# Fitting a nanobody to the helical surface of AllR

How can a binder cover hydrophobic side chains while accommodating the charged ones among them? This site on the bacterial transcriptional repressor AllR poses that problem: its helices mix leucines, phenylalanine and methionine with glutamate, lysine and arginine, beside a loop carrying tyrosine and prolines.

Target sequence: MDTTLLKGLNVLEAVARSRGARGVSELARELELTKSNVHRTLQTLTAAGYVRPGSAAGTYECTLKLFEMASGVVARIDVRQLADPFMQQLARLTKETIHLAILEGTDVIYLNKIESPQPVRAYSTIGGRAPAHCVASGKALLAWQGEALLQELPARLPSPTLRSIASRDALLEELTRVRRQGFAVNRGEWREGVGGVAAIVFDMHGMPVAAIGMSGPVERLRPASVRKYSQLVMEAALGLSRSLGYSQPGYPPVAAA

Starting nanobody: QVQLVESGGGLVQAGGSLRLSCAASGSIDEPLPMGWYRQAPGKQRELVAAITFMDITMYADSVKGRFTISRGNAKNTVYLQMNSLSVEDTAVYYCAATEGSFLFFSERPNLPLYWGQGTQVTVSS

The predicted pose of the binder on its target:
Amino acid sequence: MDTTLLKGLNVLEAVARSRGARGVSELARELELTKSNVHRTLQTLTAAGYVRPGSAAGTYECTLKLFEMASGVVARIDVRQLADPFMQQLARLTKETIHLAILEGTDVIYLNKIESPQPVRAYSTIGGRAPAHCVASGKALLAWQGEALLQELPARLPSPTLRSIASRDALLEELTRVRRQGFAVNRGEWREGVGGVAAIVFDMHGMPVAAIGMSGPVERLRPASVRKYSQLVMEAALGLSRSLGYSQPGYPPVAAA
Amino acid sequence: QVQLVESGGGLVQAGGSLRLSCAASGSIDEPLPMGWYRQAPGKQRELVAAITFMDITMYADSVKGRFTISRGNAKNTVYLQMNSLSVEDTAVYYCAATEGSFLFFSERPNLPLYWGQGTQVTVSS
């Protein structure tokens, strides 16, 4: 384990998560590092072009180098580029926040969003993460994973809210329902008061590659709205899947019983 | 309540073209999924083409490449452009609309549909 590299990455991440420039003393306290360690690390990150001194003395902020790197990675994902017209249409038809997400490990990563025009709305950050079992996009993605991956989940799951699915066995039952119906629903399972509806996107090989969905306040997710939104997100997911070359006759594909 | 009015049917020679239109009216705030069915004499009514909430189109195999479904600018009107018509295309063509989904109706065979009165298309040899 190269602890110097890990410390450097942790400092960079802490600066990148900030909305403004960060001070050396503040970072040292947060990361439980010495001020001299943090200062040397920031000098190295400055030389490498990742950060620069802020306007206040002793502060640092990220450059656009991280954005350039991430933009290259995201641009290689065809699903992000092809998803935009489907996301725009969902936004018009639902007036809710629209997400495109992928699975990484046991988390979802949001590749793109369109924020709701409504004053009370769900929000997230592009590049943000959420536990997959707690959000509609994540449950949609998990539903088409192989059984071996799902059995590697711990028997007891993180429960950020009282509504979170707390056990692997309960999650497996939920994912069976998701596979059967073709969409997933989240009602306050990650953030109280926020829910969503999402559906799975397949590529030309029939492999799950993303989820497209909507999120908003649970009070706007009454049963009739969920029925409509589930149809819309499944249509968007199928349309995007066809753009990726999905050609199977049904959506979702019939799962083995 | 959704009401559907078809127009554009008639008599055409084989190899010719027709354009059907269907206007939806009633208490609707957004465009509905809409489609065209046809019923030839002595045959069951069959789906010919549909367009979904997300403007995804679908076609029966017998009309792919010859027929095109589209929405008008107002989104409450759909058109069926029928090219390279043959005698086998002779039928009554019905406009249909749903608050559900044409894409998933195979999993829900009792999809509730609103129907137009139908328009006759006759293709002569």

Every structure here is computed, and every effect rests on a model's assessment of the predicted interface, not on measurement. Numbering is sequential along each chain, and each mutant is compared with the baseline, the best design so far.

## 1. Positions 30 and 107

Q: Binder Glu30 grazes target Leu93, and binder Glu107 has no lasting contact. What follows from changing glutamate 30 to leucine and glutamate 107 to asparagine?

A: Predicted binding is weaker, so neither is kept. Leu30 packs against target Leu93 and Lys228, while Asn107 stays unengaged. Binder Lys75 now lies near target Arg92, and their repulsion may offset the added packing.

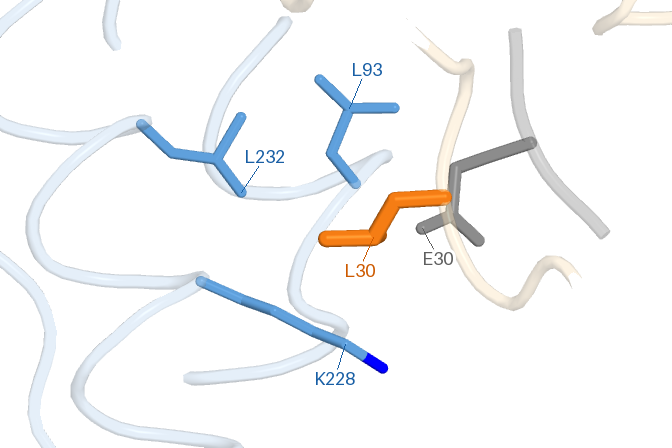
Glutamate 30 (gray) to leucine (orange), with target Leu93, Lys228 and Leu232 (blue). The close-ups each come from a single predicted structure, whose polar contacts are dashed; the text follows the consensus of the predictions, so the two can differ.

## 2. Position 54

Q: Binder Met54 rests against target Phe86, Gln89, Leu90, Glu235 and Ala236. What does methionine 54 to leucine do?

A: Predicted binding is about the same, and methionine stays. Leu54 trades target Phe86 and Leu90 for Leu232 and adds a backbone hydrogen bond to Gln89. Either hydrophobic side chain seems to suit this patch.

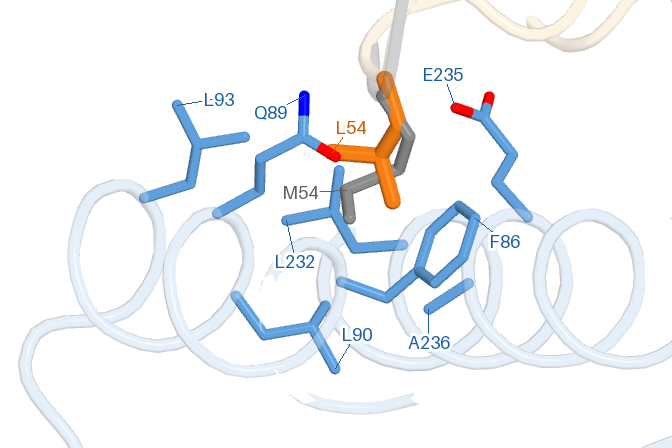
Methionine 54 to leucine, with target residues including Phe86, Gln89 and Leu232.

## 3. Position 52

Q: Binder Thr52 touches and hydrogen-bonds to target Glu235. How does threonine 52 to lysine fare?

A: It is predicted to impair binding severely and is dropped. The model cannot place the nanobody reliably. Lysine complements glutamate in charge, but may be too long for this space.

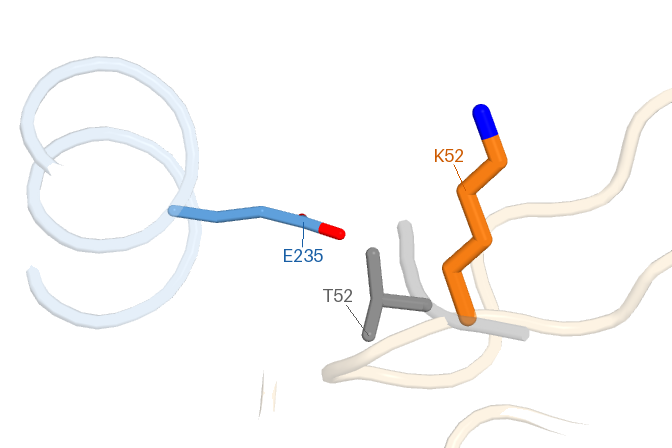
Threonine 52 to lysine, with target Glu235.

## 4. Position 103

Q: Binder Leu103 lightly touches target Glu235 and Leu238. What is the effect of leucine 103 to tryptophan?

A: The predicted effect is strongly negative, so leucine remains. No dependable binding arrangement emerges, leaving crowding by the large ring as only a possibility.

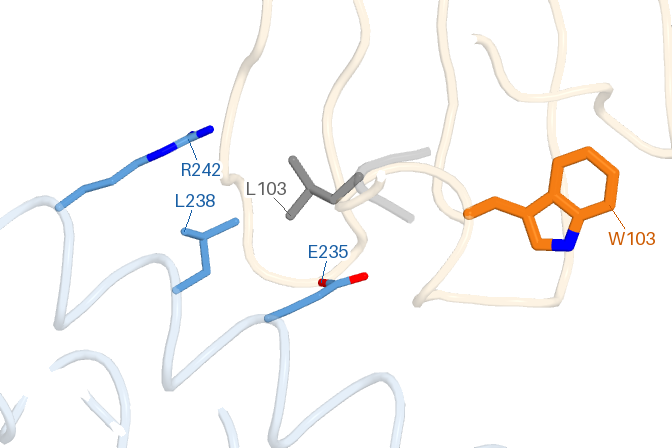
Leucine 103 to tryptophan, overlaid on the baseline pose, with target Glu235, Leu238 and Arg242.

## 5. Positions 56 and 100

Q: Binder Ile56 lies against target Glu235, and binder Gly100 brushes target Gln231. What about isoleucine 56 to asparagine with glycine 100 to asparagine?

A: The mutant underperforms badly in silico and is set aside. Its placement is uncertain. Lost hydrophobic surface or reduced loop flexibility could be responsible.

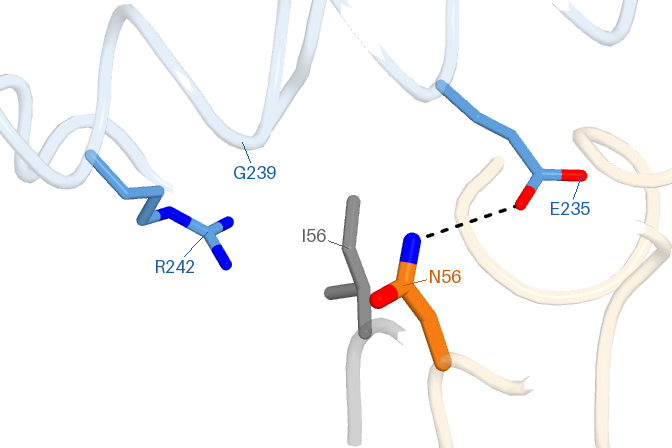
Isoleucine 56 to asparagine, with target Glu235, Gly239 and Arg242.

## 6. Position 52

Q: Binder Thr52 still hydrogen-bonds to target Glu235. What does threonine 52 to glycine do?

A: Predicted binding is stronger, and Gly52 enters the baseline. It scarcely touches target Glu235, but the nanobody shifts and its Met54 gains target Leu232. Removing the side chain may let the CDR2 loop settle better, outweighing the lost hydrogen bond.

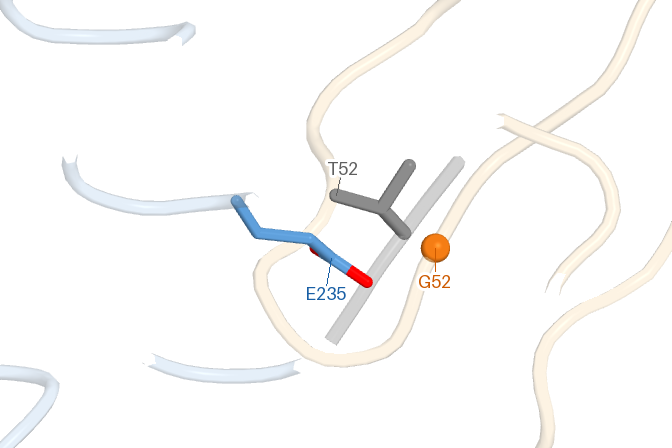
Threonine 52 to glycine, with target Glu235.

## 7. Position 54

Q: Binder Met54 now contacts target Gln89, Leu90, Leu232, Glu235 and Ala236. How does methionine 54 to leucine fare in this setting?

A: Predicted binding is essentially unchanged, so the baseline stands. Leu54 exchanges target Leu90 for Leu93, apparently an even trade.

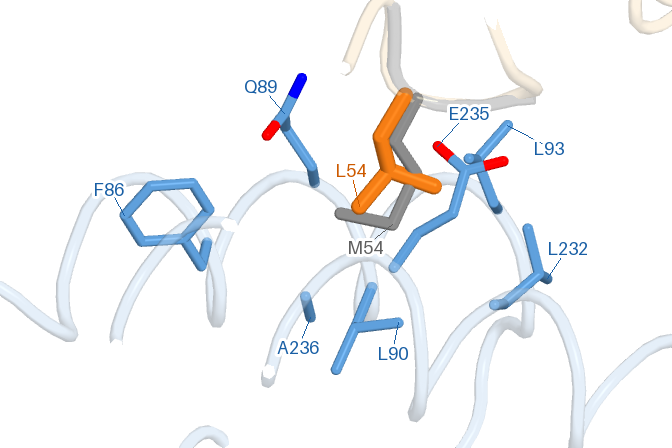
Methionine 54 to leucine, with target residues including Leu90, Leu93 and Leu232.

## 8. Positions 30 and 52

Q: Binder Glu30 skims target Leu93 and Lys228, as binder Gly52 does target Glu235. What comes of glutamate 30 to tyrosine with glycine 52 to histidine?

A: The pair is expected to hurt greatly and is discarded. The model finds no convincing complex. Crowding at position 52 would fit the lysine and glycine results, although Tyr30 may contribute.

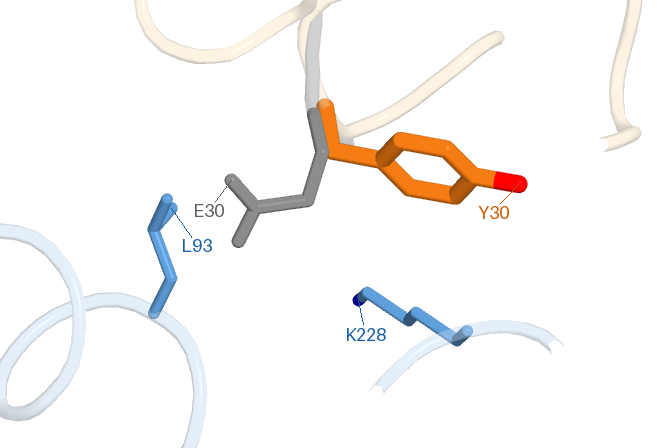
Glutamate 30 to tyrosine, overlaid on the baseline pose, with target Leu93 and Lys228.

## 9. Positions 30, 54 and 104

Q: Binder Glu30 and Met54 sit as before, and binder Phe104 contacts target Met234, Glu235, Leu238 and Tyr251. What about glutamate 30 to aspartate, methionine 54 to leucine and phenylalanine 104 to leucine together?

A: This mutant outperforms the baseline in silico, and all three carry forward. Asp30 grazes target Lys228, Leu54 reaches target Leu90, Leu93 and Leu232, and Leu104 meets target Gln231, Met234 and Tyr251. Binder Ile56 gains target Phe86. Hydrophobic fit may be better overall, but no single replacement can be credited.

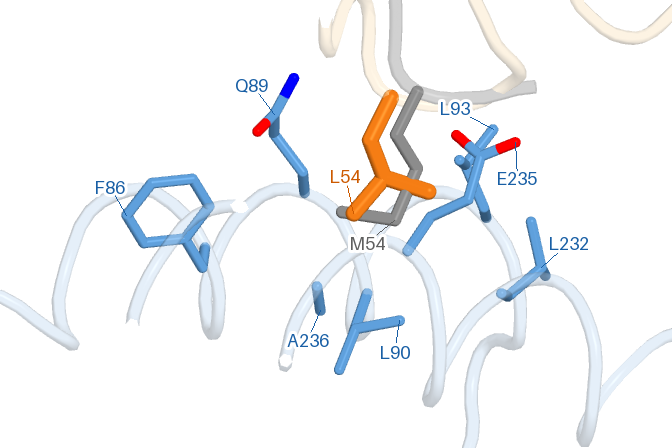
Methionine 54 to leucine, with target residues including Phe86, Leu90 and Leu93.

## 10. Positions 30, 58 and 107

Q: Binder Asp30 brushes target Lys228, binder Met58 brushes target Arg242 and Pro249, and binder Glu107 now hydrogen-bonds to target Gln231. What follows from aspartate 30 to glutamate, methionine 58 to glutamate and glutamate 107 to threonine?

A: Predicted binding is much weaker, and none is kept. Glu30 and Glu58 form salt bridges with target Lys228 and Arg242, respectively, but Thr107 loses the hydrogen bond. The nanobody shifts, its Phe53 losing packing and its Leu54 leaving target Leu90. The salt bridges apparently cannot repay those losses.

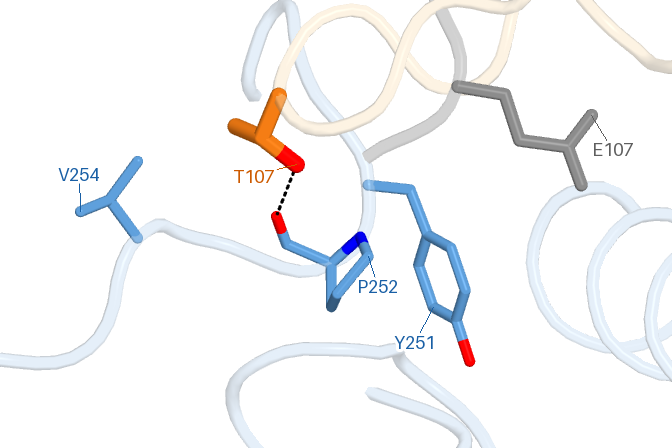
Glutamate 107 to threonine, with the baseline overlaid on the new pose, near target Tyr251, Pro252 and Val254.

## 11. Positions 101 and 102

Q: Binder Ser101 hydrogen-bonds to target Glu235, while binder Phe102 has no regular partner. How do serine 101 to histidine and phenylalanine 102 to proline fare?

A: They are predicted to improve binding and join the baseline. His101 packs against target Glu235, as binder Leu54 and Leu104 now do, and binder Ile56 adds a backbone hydrogen bond to it. Pro102 stays unengaged but may stiffen CDR3. Either replacement could account for the gain.

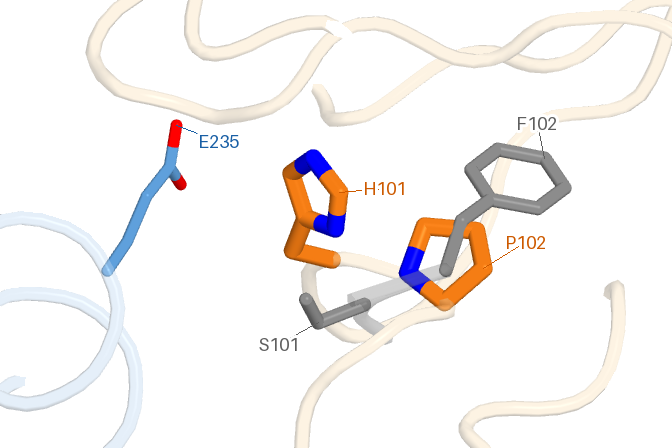
Serine 101 to histidine and phenylalanine 102 to proline, with target Glu235.

## 12. Position 103

Q: Binder Leu103 now rests on target Leu238 and hydrogen-bonds, backbone to backbone, with target Tyr251. What does leucine 103 to arginine do?

A: The predicted effect is strongly negative, so leucine stays. Arg103 hydrogen-bonds to the backbone of target Arg180, and the nanobody moves, its Leu54 losing target Leu90 and Leu232. Together with the tryptophan result, this suggests a need for a medium-sized hydrophobic side chain.

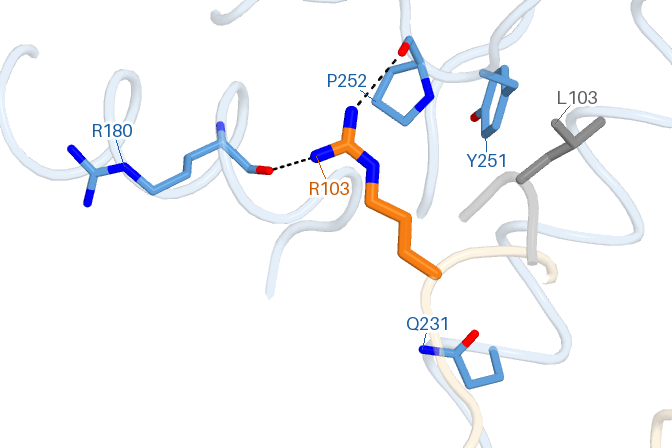
Leucine 103 to arginine, with the baseline overlaid on the new pose, near target Arg180, Gln231, Tyr251 and Pro252.

## 13. Positions 53, 100 and 106

Q: Binder Phe53 lies against target Gln231 and Leu232, binder Gly100 grazes that same Gln231, and binder Ser106 has no stable contact. What about phenylalanine 53 to tryptophan, glycine 100 to glutamate and serine 106 to alanine?

A: The combination is expected to hurt considerably and is dropped. Contacts at these positions hardly change, so they do not explain it. The cost may come from a shift that separates binder Leu54 from target Leu90 and Leu232, and binder Ile56 from target Phe86.

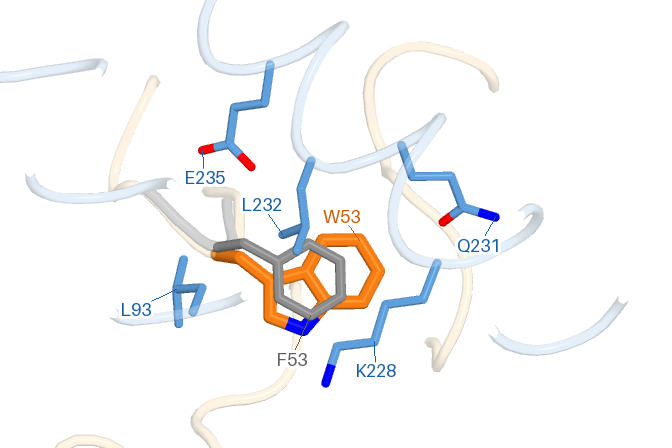
Phenylalanine 53 to tryptophan, with target residues including Gln231, Leu232 and Glu235.

## 14. Positions 56 and 106

Q: Binder Ile56 contacts target Phe86, Glu235, Leu238 and Gly239, while binder Ser106 remains free. What comes of isoleucine 56 to threonine with serine 106 to tyrosine?

A: Predicted binding is far weaker, and the baseline holds. Thr56 adds a hydrogen bond to target Glu235 but loses the other three partners, and Tyr106 only skims target Gly250 and Tyr251. The nanobody shifts, breaking its Leu103 backbone bond to that tyrosine. Lost hydrophobic packing at position 56 would also fit mutant 5, though neither mutant isolates it.

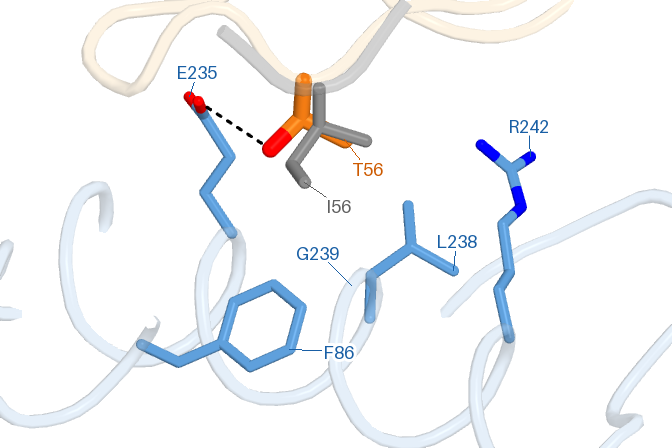
Isoleucine 56 to threonine, with target residues including Phe86, Glu235 and Leu238.

## What AllR wants from a binder

The best design is mutant 11, with far stronger predicted binding than the start. It carries Asp30, Gly52, Leu54, His101, Pro102 and Leu104.

Final sequence: QVQLVESGGGLVQAGGSLRLSCAASGSIDDPLPMGWYRQAPGKQRELVAAIGFLDITMYADSVKGRFTISRGNAKNTVYLQMNSLSVEDTAVYYCAATEGHPLLFSERPNLPLYWGQGTQVTVSS

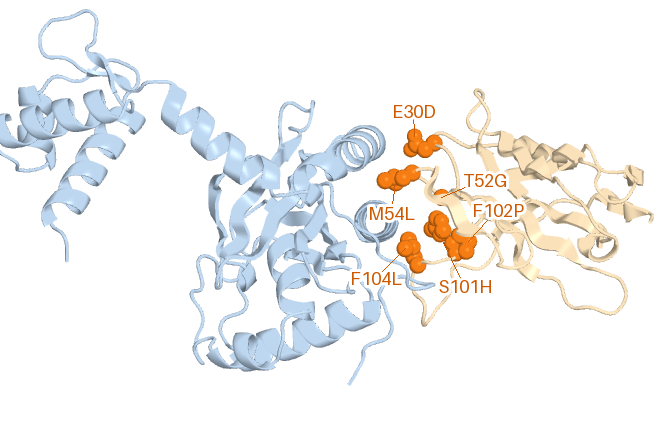
The final complex, with AllR pale blue, the nanobody pale orange and side chains that differ from the start as orange spheres.

In this confidently modelled interface, the backbone of binder residues 53 to 56 hydrogen-bonds to target Glu235, with binder His101 packed alongside. The predictions favor hydrophobic side chains around that glutamate: Phe53 on target Leu232, leucine or methionine at 54 among the target's leucines, and Ile56 on target Phe86. Glycine is favored at binder position 52.

In CDR3, the predictions favor Leu103 and Leu104 over the patch formed by target Met234, Leu238 and Tyr251, with the backbones of binder Leu103 and Phe105 bonded to that tyrosine's backbone. Binder Asp30, Thr57 and Asn110 add polar links to target Lys228, Arg242 and Gln231, respectively.

The predictions argue against bulk at binder position 52, tryptophan or arginine at 103 and, less certainly, polar residues at 56 or a side chain at 100. They also disfavor gaining salt bridges or hydrogen bonds at the expense of hydrophobic packing.